Our target was a thioesterase from Actinomycetes, one of the enzymes that hydrolyse thioester bonds. Its site was a largely nonpolar stretch of helix, flanked by strands and loops with a few charged side chains.

The target's sequence was: MMNAAMEQTIPPAHKMGIKVVEAGRGHGVASVPIKGNGNHFGVVYAGVQFTVAEMLGGVIALATFDPAKYYPLVKNVDIKFTGMARSDLRAEADLGEDDIARIEAEAAEKGKADFVLDAVVSDEGGQTVSVTHGLYQLRAHGR

The starting design, a minibinder of 74 residues, was: SKVNFFKSEQDFIEMFEKLLRGEEQALKEAEDDDDLDDDDKEEEKAEVRYYFSQLIAALFLIYDGQQEEERNNQ

The two are predicted to dock like this:
């Protein structure tokens, strides 16, 4: 039953082999293998790097904000490529407790609150190969 | 620190149902917003549908990661 539901909702991110490695309040880590995702020069495709980083927006939102009360939307995500992605990759993003408190209070009071997630994509040696700057908006249901 | 987000498969199913209901509610609120013209309503609904699809994908990946971690800790 569960496997059939996953097969019918499997996203392109799942086909890339993206895995959630850590998920908690204000924190997310995902990985993506280079196998199947590299170009002719052995570099992970730019779109794959973007996908593994951008996926953390949903992961962190689910782990942080009550979906019965709030839902997020993405406004803009910028990516900067700072190194050559020649291995399996790991993306990490964090949202601090002060930011979480501000976001929830503002969304509860005004119906919506903008917030930023910065993700760092690193190779197996710990070298940063790309970074994202995502602008999101938390919206309160019924507002 | 790892993936320990769901207490059970039932907890995952309940969260999935919450996301479906939340999407339905957000779509209805966009449709019912008298301050938006028809084009703006359709744009708002498209944004809602898009990001809820991303949330559902994230939910399934979190659960899959938790199941894999539990198997590896046996």
């Amino acid at each position: 039953m569960m496997n059939a539901a996953m097969e019918q909702t499997i996203p392109p991110a799942h086909k890339m082999g993206i895995k959630v490695v850590e998920a908690g309040r204000g924190h997310g880590v995902a990985s993506v293998p280079i196998k199947g995702n590299g170009n002719h020069f052995g570099v992970v495709y730019a779109g794959v790097q973007f996908t593994v980083a951008e996926m953390l927006g949903g992961v962190i939102a689910l782990a942080t904000f009550d979906p019965a009360k709030y839902y997020p939307l993405v406004k803009n995500v910028d990516i900067k490529f700072t190194g050559m992605a020649r291995s399996d990759l790991r993306a990490e993003a964090d949202l601090g407790e002060d930011d979480i408190a501000r976001i929830e209070a503002e969304a509860a009071e005004k119906g919506k609150a903008d917030f930023v997630l910065d993700a760092v994509v690193s190779d197996e040696g710990g070298q940063t190969v790309s970074v994202t700057h995502g602008l999101y908006q938390l919206r309160a249901h019924g507002r | 620190s790892k993936v320990n987000f769901f207490k059970s498969e039932q907890d995952f199913i309940e969260m999935f149902e919450k996301l479906l209901r939340g999407e339905e509610q957000a779509l209805k609120e966009a449709e019912d917003d008298d301050d938006l013209d028809d084009d703006d309503k359709e744009e708002e609904k498209a944004e809602v549908r898009y990001y809820f699809s991303q949330l559902i994908a994230a939910l399934f990946l979190i659960y899959d990661g938790q199941q894999e971690e539990e198997r590896n800790n046996q």

Every structure and every verdict on binding here came from computation, not from experiment.

At the outset, the binder's second helix lay across target G58, V59 and L62, reaching the target's Y71 to V74 strand on one side and its N-terminal helix on the other. The binder's first helix met target P67, Y71 and H141. A script chose the edits and made each variant from the best design so far, which I'll call the current lead.

With E47->D and F60->L, the binder ended up binding worse in the prediction, so the starting design stayed. Binder D47 had no lasting contact, while L60 kept target M6 but traded A5 for T9 and I10. Binder Y51 also moved its hydrogen bond from the backbone of target G58 to that of V74. The aromatic ring may have suited the target's N-terminal helix better, but neither edit was tested alone.

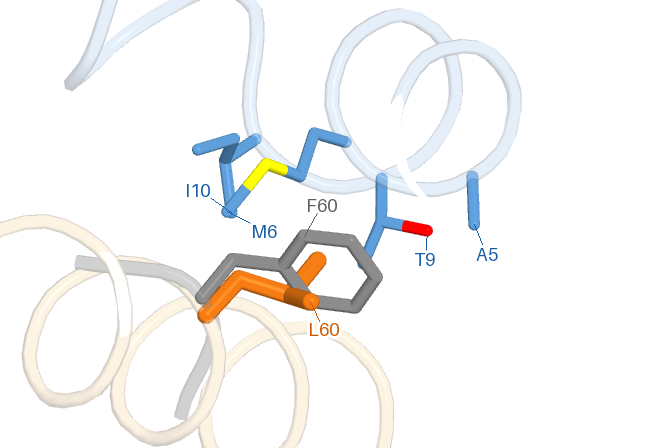
F60->L is shown near target A5, M6, T9 and I10, with the old side chain gray, the new one orange and target residues blue. Throughout, dashed lines are the polar contacts of just the one model drawn; a bond that most other predictions lack is treated as absent in the text.

The complex bearing Q54->L was predicted to be tighter, and this variant became the current lead. The binder's glutamine had hydrogen-bonded to target E54. Leucine rested against that residue instead, while binder Y50 took up a hydrogen bond to it and touched target V74. Plausibly, leucine covered the glutamate's nonpolar stem while tyrosine satisfied its charged tip.

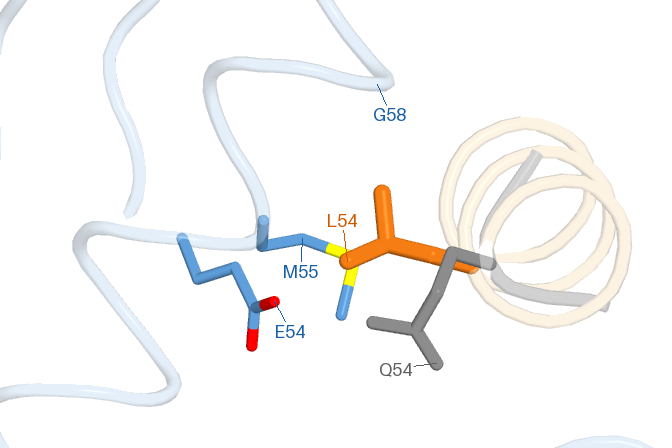
Q54->L is shown with target E54, M55 and G58.

Under F52->L, the modelled interface became far weaker, and the edit was dropped. Binder F52 had leaned on target Y71, whereas leucine found no stable partner. Binder L54 gained contact with target M55 and G58, but apparently that could not make up for leaving the target's tyrosine less covered in this design.

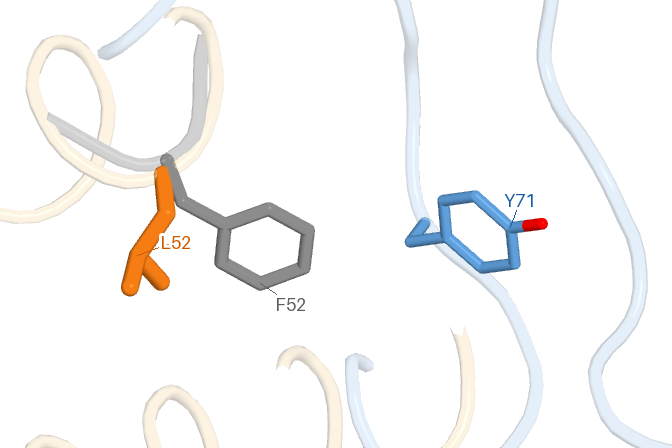
F52->L is shown beside target Y71.

Binding was computed for A57->L with L61->F, which hurt it greatly, so neither was kept. Both larger side chains reached more of the target: binder L57 added A13, and binder F61 added M6, A13, H14 and V20. Yet binder Y50 lost its hydrogen bond to target E54. The extra bulk may have shifted the helix, so touching more residues need not mean fitting better.

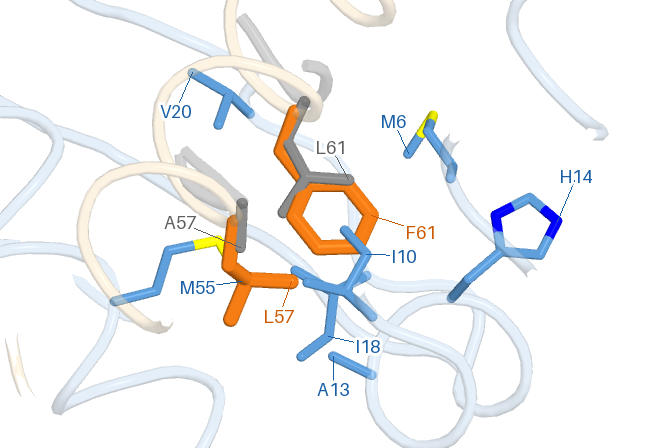
L61->F and A57->L are shown among target M6, I10, A13, H14, I18, V20 and M55.

As for V48->I and Y51->M, the binder ended up with better predicted binding, and both were carried forward. Binder I48 settled against target L73, which valine had only grazed. Binder M51 kept target P72, L73 and V74, giving up tyrosine's contact with Y136 and its hydrogen bond to the G58 backbone. A snugger nonpolar fit along the strand could explain the gain, though the credit belonged to the pair.

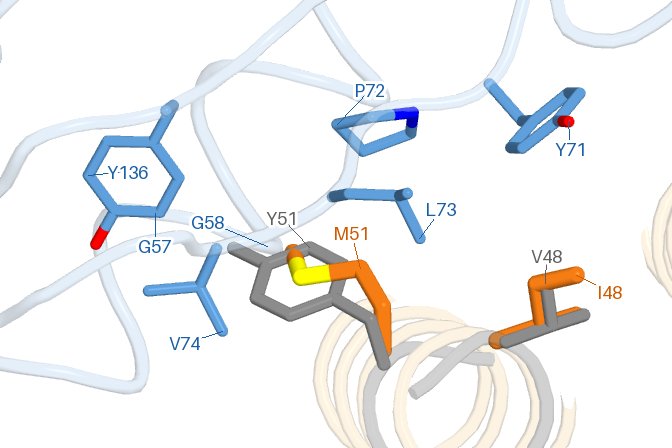
Y51->M and V48->I are shown with target G57, G58, Y71, P72, L73, V74 and Y136.

The complex bearing L54->F was predicted to be looser than with the current lead, so leucine stayed. Phenylalanine met the same target residues, E54, M55 and G58, but binder A57 lost target M55, binder L61 lost target V20, and binder D64 lost its salt bridge to target K19. I would infer that the ring was too bulky here and disturbed the helix further along.

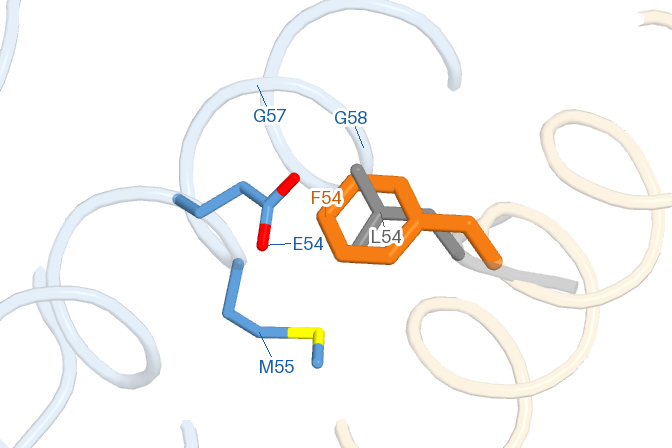
L54->F is shown against target E54, M55, G57 and G58.

Under E29->H, I62->Y and D64->W, the computed interface became far weaker, and the current lead stood. Binder H29 preserved the hydrogen bond to the backbone of target G142. However, binder Y62 lost target V59, and W64 exchanged the salt bridge with target K19 for contact with H14. The binder's N-terminus also lost contacts along target V21 to A23, perhaps displaced by the larger rings.

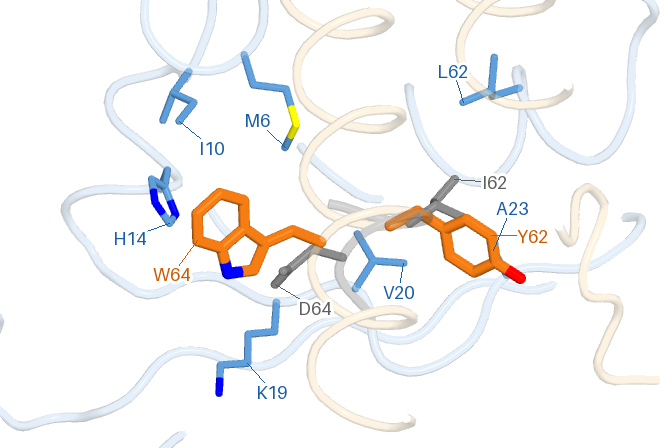
D64->W and I62->Y are shown with target M6, I10, H14, K19, V20, A23 and L62.

Binding was modelled for D33->S, E47->S, Y50->E and F52->H, which together neither helped nor hurt and were not adopted. Binder position 33 stayed out of contact. Binder E50 put a like charge near target E54, while S47 gained a hydrogen bond to the backbone of target V74. Binder H52 lost target Y71, but binder I48 picked it up. Gains may have offset losses, and evidently losing the F52 contact was not always costly overall.

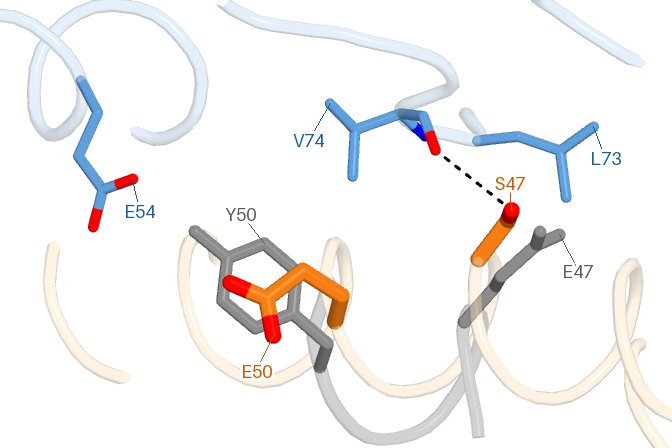
Y50->E and E47->S are shown with target E54, L73 and V74.

With G22->A, L55->M and G65->A, the binder ended up binding better in the model, and this became the current lead. Binder A22 reached target P67, as did binder K18 and L19, and K18 formed a salt bridge with target D66. Binder M55 traded target L62 for A61, while A65, like glycine, only brushed target V20. Alanine favors helices more than glycine does, which may have helped, but no edit was isolated.

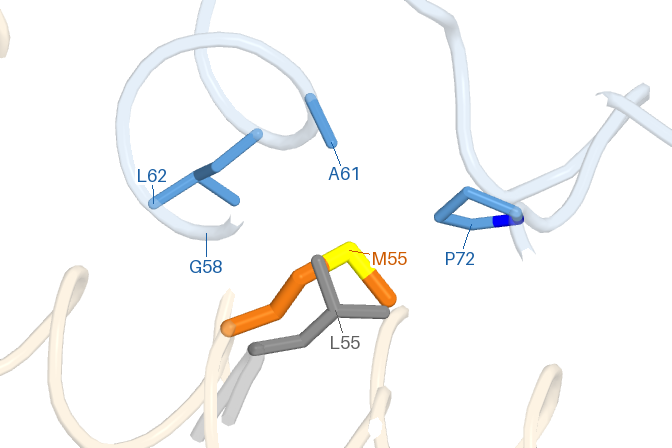
L55->M is shown with target G58, A61, L62 and P72.

The complex bearing F5->L, A22->G and M51->K was predicted to be far looser, and the variant was discarded. Binder L5 lost target L62, and G22 lost target P67. Where binder M51 had spanned target P72, L73, V74 and Y136, lysine held only V74. Placing a charge on that nonpolar patch was probably costly, although all three positions gave something up.

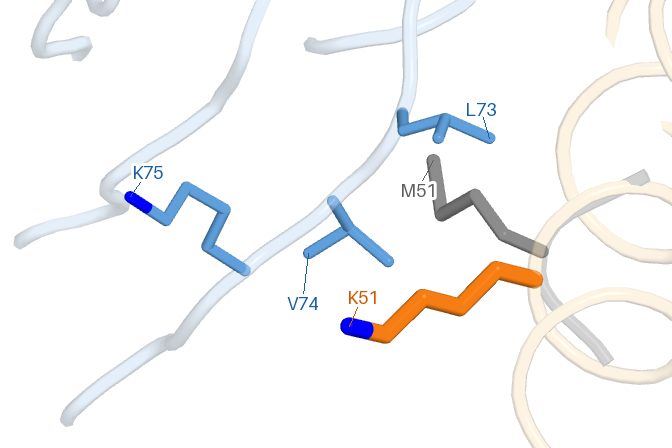
M51->K is shown with target L73, V74 and K75, with the old binder laid onto the new pose.

Under K2->H, A26->I and E47->V, the predicted interface became weaker, so none was retained. Binder position 2 remained marginal, and I26 added target H141 to its contact with Y71. Binder V47 met target L73 and V74 but forfeited a salt bridge to K75. The first helix also lost its bridge from K18 to target D66 and its contact from A22 to target P67. The new nonpolar contacts seemingly did not repay those losses.

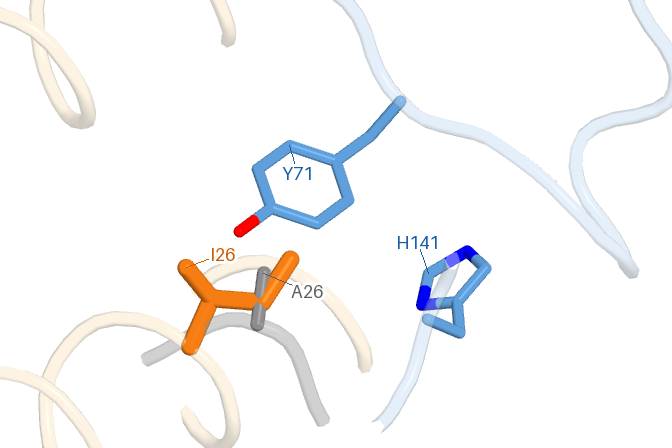
A26->I is shown with target Y71 and H141.

Binding was computed for K18->W, A26->D, I62->Y and A65->Y, which hurt it severely and left the current lead in place. The binder sat differently on the target. Its W18 left target D66 and P67 for H141 and G142, and its D26 lost target Y71. Binder Y62 moved from target V20 toward L62 and A63, while Y65 lay along target V20 to A23. With the whole arrangement changed, no single contact could take the blame.

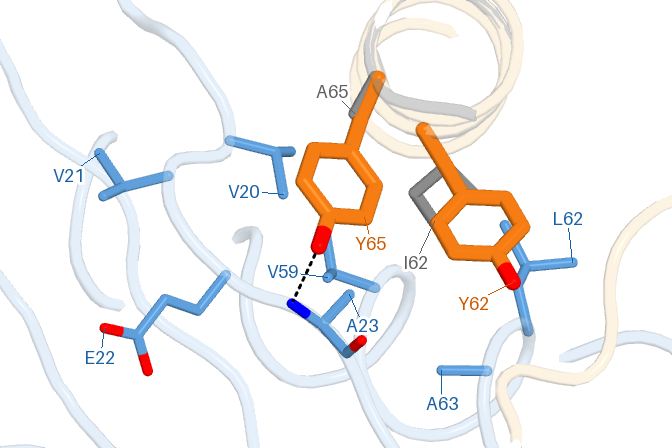
I62->Y and A65->Y are shown with target V20 to A23, V59, L62 and A63, with the old binder overlaid on the new pose.

As for A26->R, L54->Y and A58->G, predicted binding ended up far worse, and they were dropped. The binder could not be placed reliably, so its new contacts were unknown. Previously, binder A26 had touched target Y71, while binder L54 and A58 had covered the target helix around G58. Crowding at two positions and a helix-weakening glycine at the third would be a reasonable guess, but only a guess.

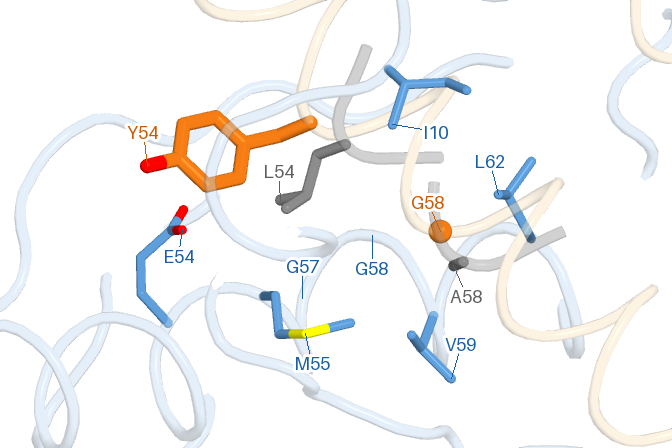
L54->Y and A58->G are shown with target I10, E54, M55, G57, G58, V59 and L62.

The modelled complex bearing E44->R, I48->L and A65->N was about as tight as with the current lead, which stayed. Binder R44 replaced a salt bridge to target R139 with a like-charge approach, and L48 kept target Y71 and L73. Binder N65 gained a hydrogen bond to the backbone of target V20. Either these effects cancelled, or the bridge had mattered little.

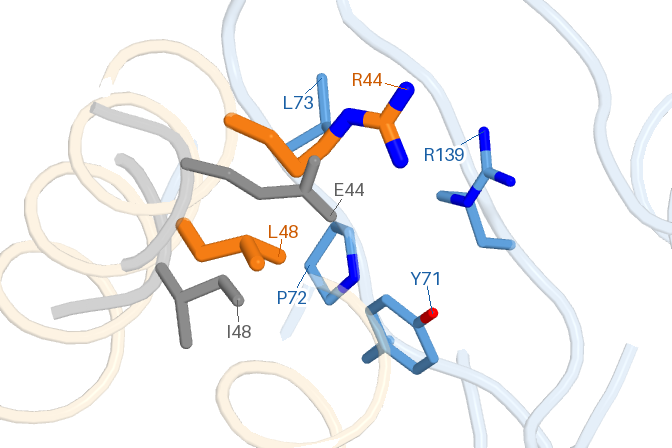
I48->L and E44->R are shown with target Y71, P72, L73 and R139.

Under F5->M, E44->L, S53->A and M55->L, the computed interface became stronger, and this variant became the current lead. Binder M5 kept target L62 and A63, L44 gave up the bridge to target R139, and A53 remained off the interface. The restored binder L55 regained target L62 while keeping G58, A61 and P72. Binder I62 recovered target V59, and binder D64 its bridge to target K19. Better seating of the second helix may have been responsible, though the four edits could not be separated.

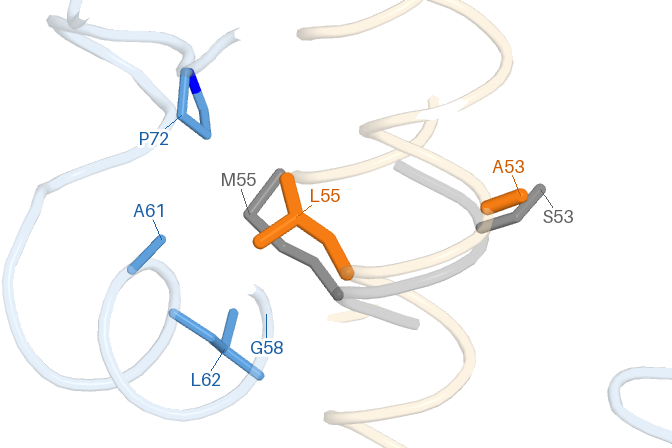
M55->L and S53->A are shown with target G58, A61, L62 and P72.

Binding was predicted for K2->I, L19->A and M51->F, which hurt it, so they were set aside. Binder I2 kept the backbone hydrogen bond to target A23, but A19 no longer reached target L62 or P67. Binder F51 left target L73 and V74 for A61, and binder L55 lost target G58 and P72. Shortening one side chain may have opened a gap, while the new ring may have crowded a neighbor.

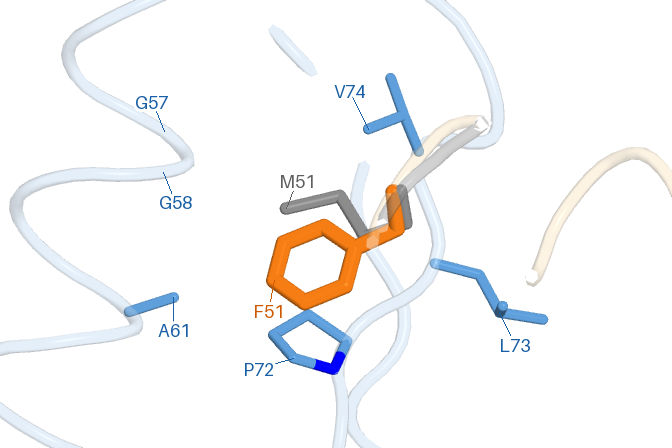
M51->F is shown with target G57, G58, A61, P72, L73 and V74.

As for D64->L, the binder ended up binding about as well as before in the prediction, and aspartate stayed. Leucine kept the contact with target M6 and lost the salt bridge to target K19, while binder I48 regained target L73. This single edit suggested that the bridge was dispensable, as charge pairs exposed to water often are.

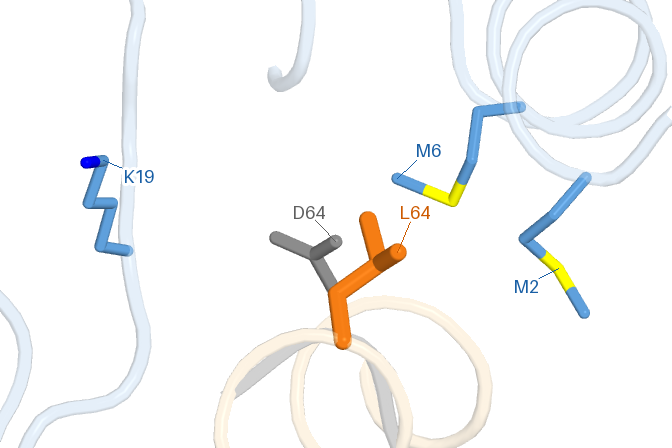
D64->L is shown with target M2, M6 and K19.

The best design overall therefore carried F5->M, G22->A, E44->L, V48->I, Y51->M, S53->A, Q54->L and G65->A, with position 55 back at its original leucine. Its predicted binding was far better than the starting design's, and its interface was modelled with confidence.

Its sequence was: SKVNMFKSEQDFIEMFEKLLRAEEQALKEAEDDDDLDDDDKEELKAEIRYMFALLIAALFLIYDAQQEEERNNQ

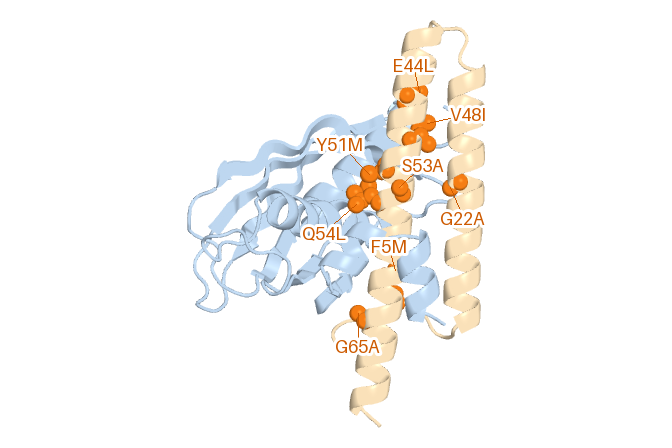
The whole final complex is shown with the target pale blue, the binder pale orange and the side chains that differ from the start as orange spheres.

So what did this target want from a binder? The predictions favored medium-sized nonpolar side chains along the binder's second helix: L54 and L55 over the target helix around G58, I48 and M51 along the target's Y71 to V74 strand, and L61 and I62 near target V20. Small alanines at binder 57 and 58 completed that face, with rings at binder 52 against target Y71 and at 60 against the target's N-terminal helix. Single edits supported leucine over glutamine or phenylalanine at 54, and phenylalanine over leucine at 52. The other preferences rested on grouped edits.

Around that core, the favored design paired binder Y50 with target E54 and set binder L19 and A22 against target P67, while the salt bridges from binder 44 and 64 appeared optional. The predictions argued against variants with aromatic bulk at binder 54, 61 or 62, a charge at 51, or shortened side chains at 19, 22 or 58.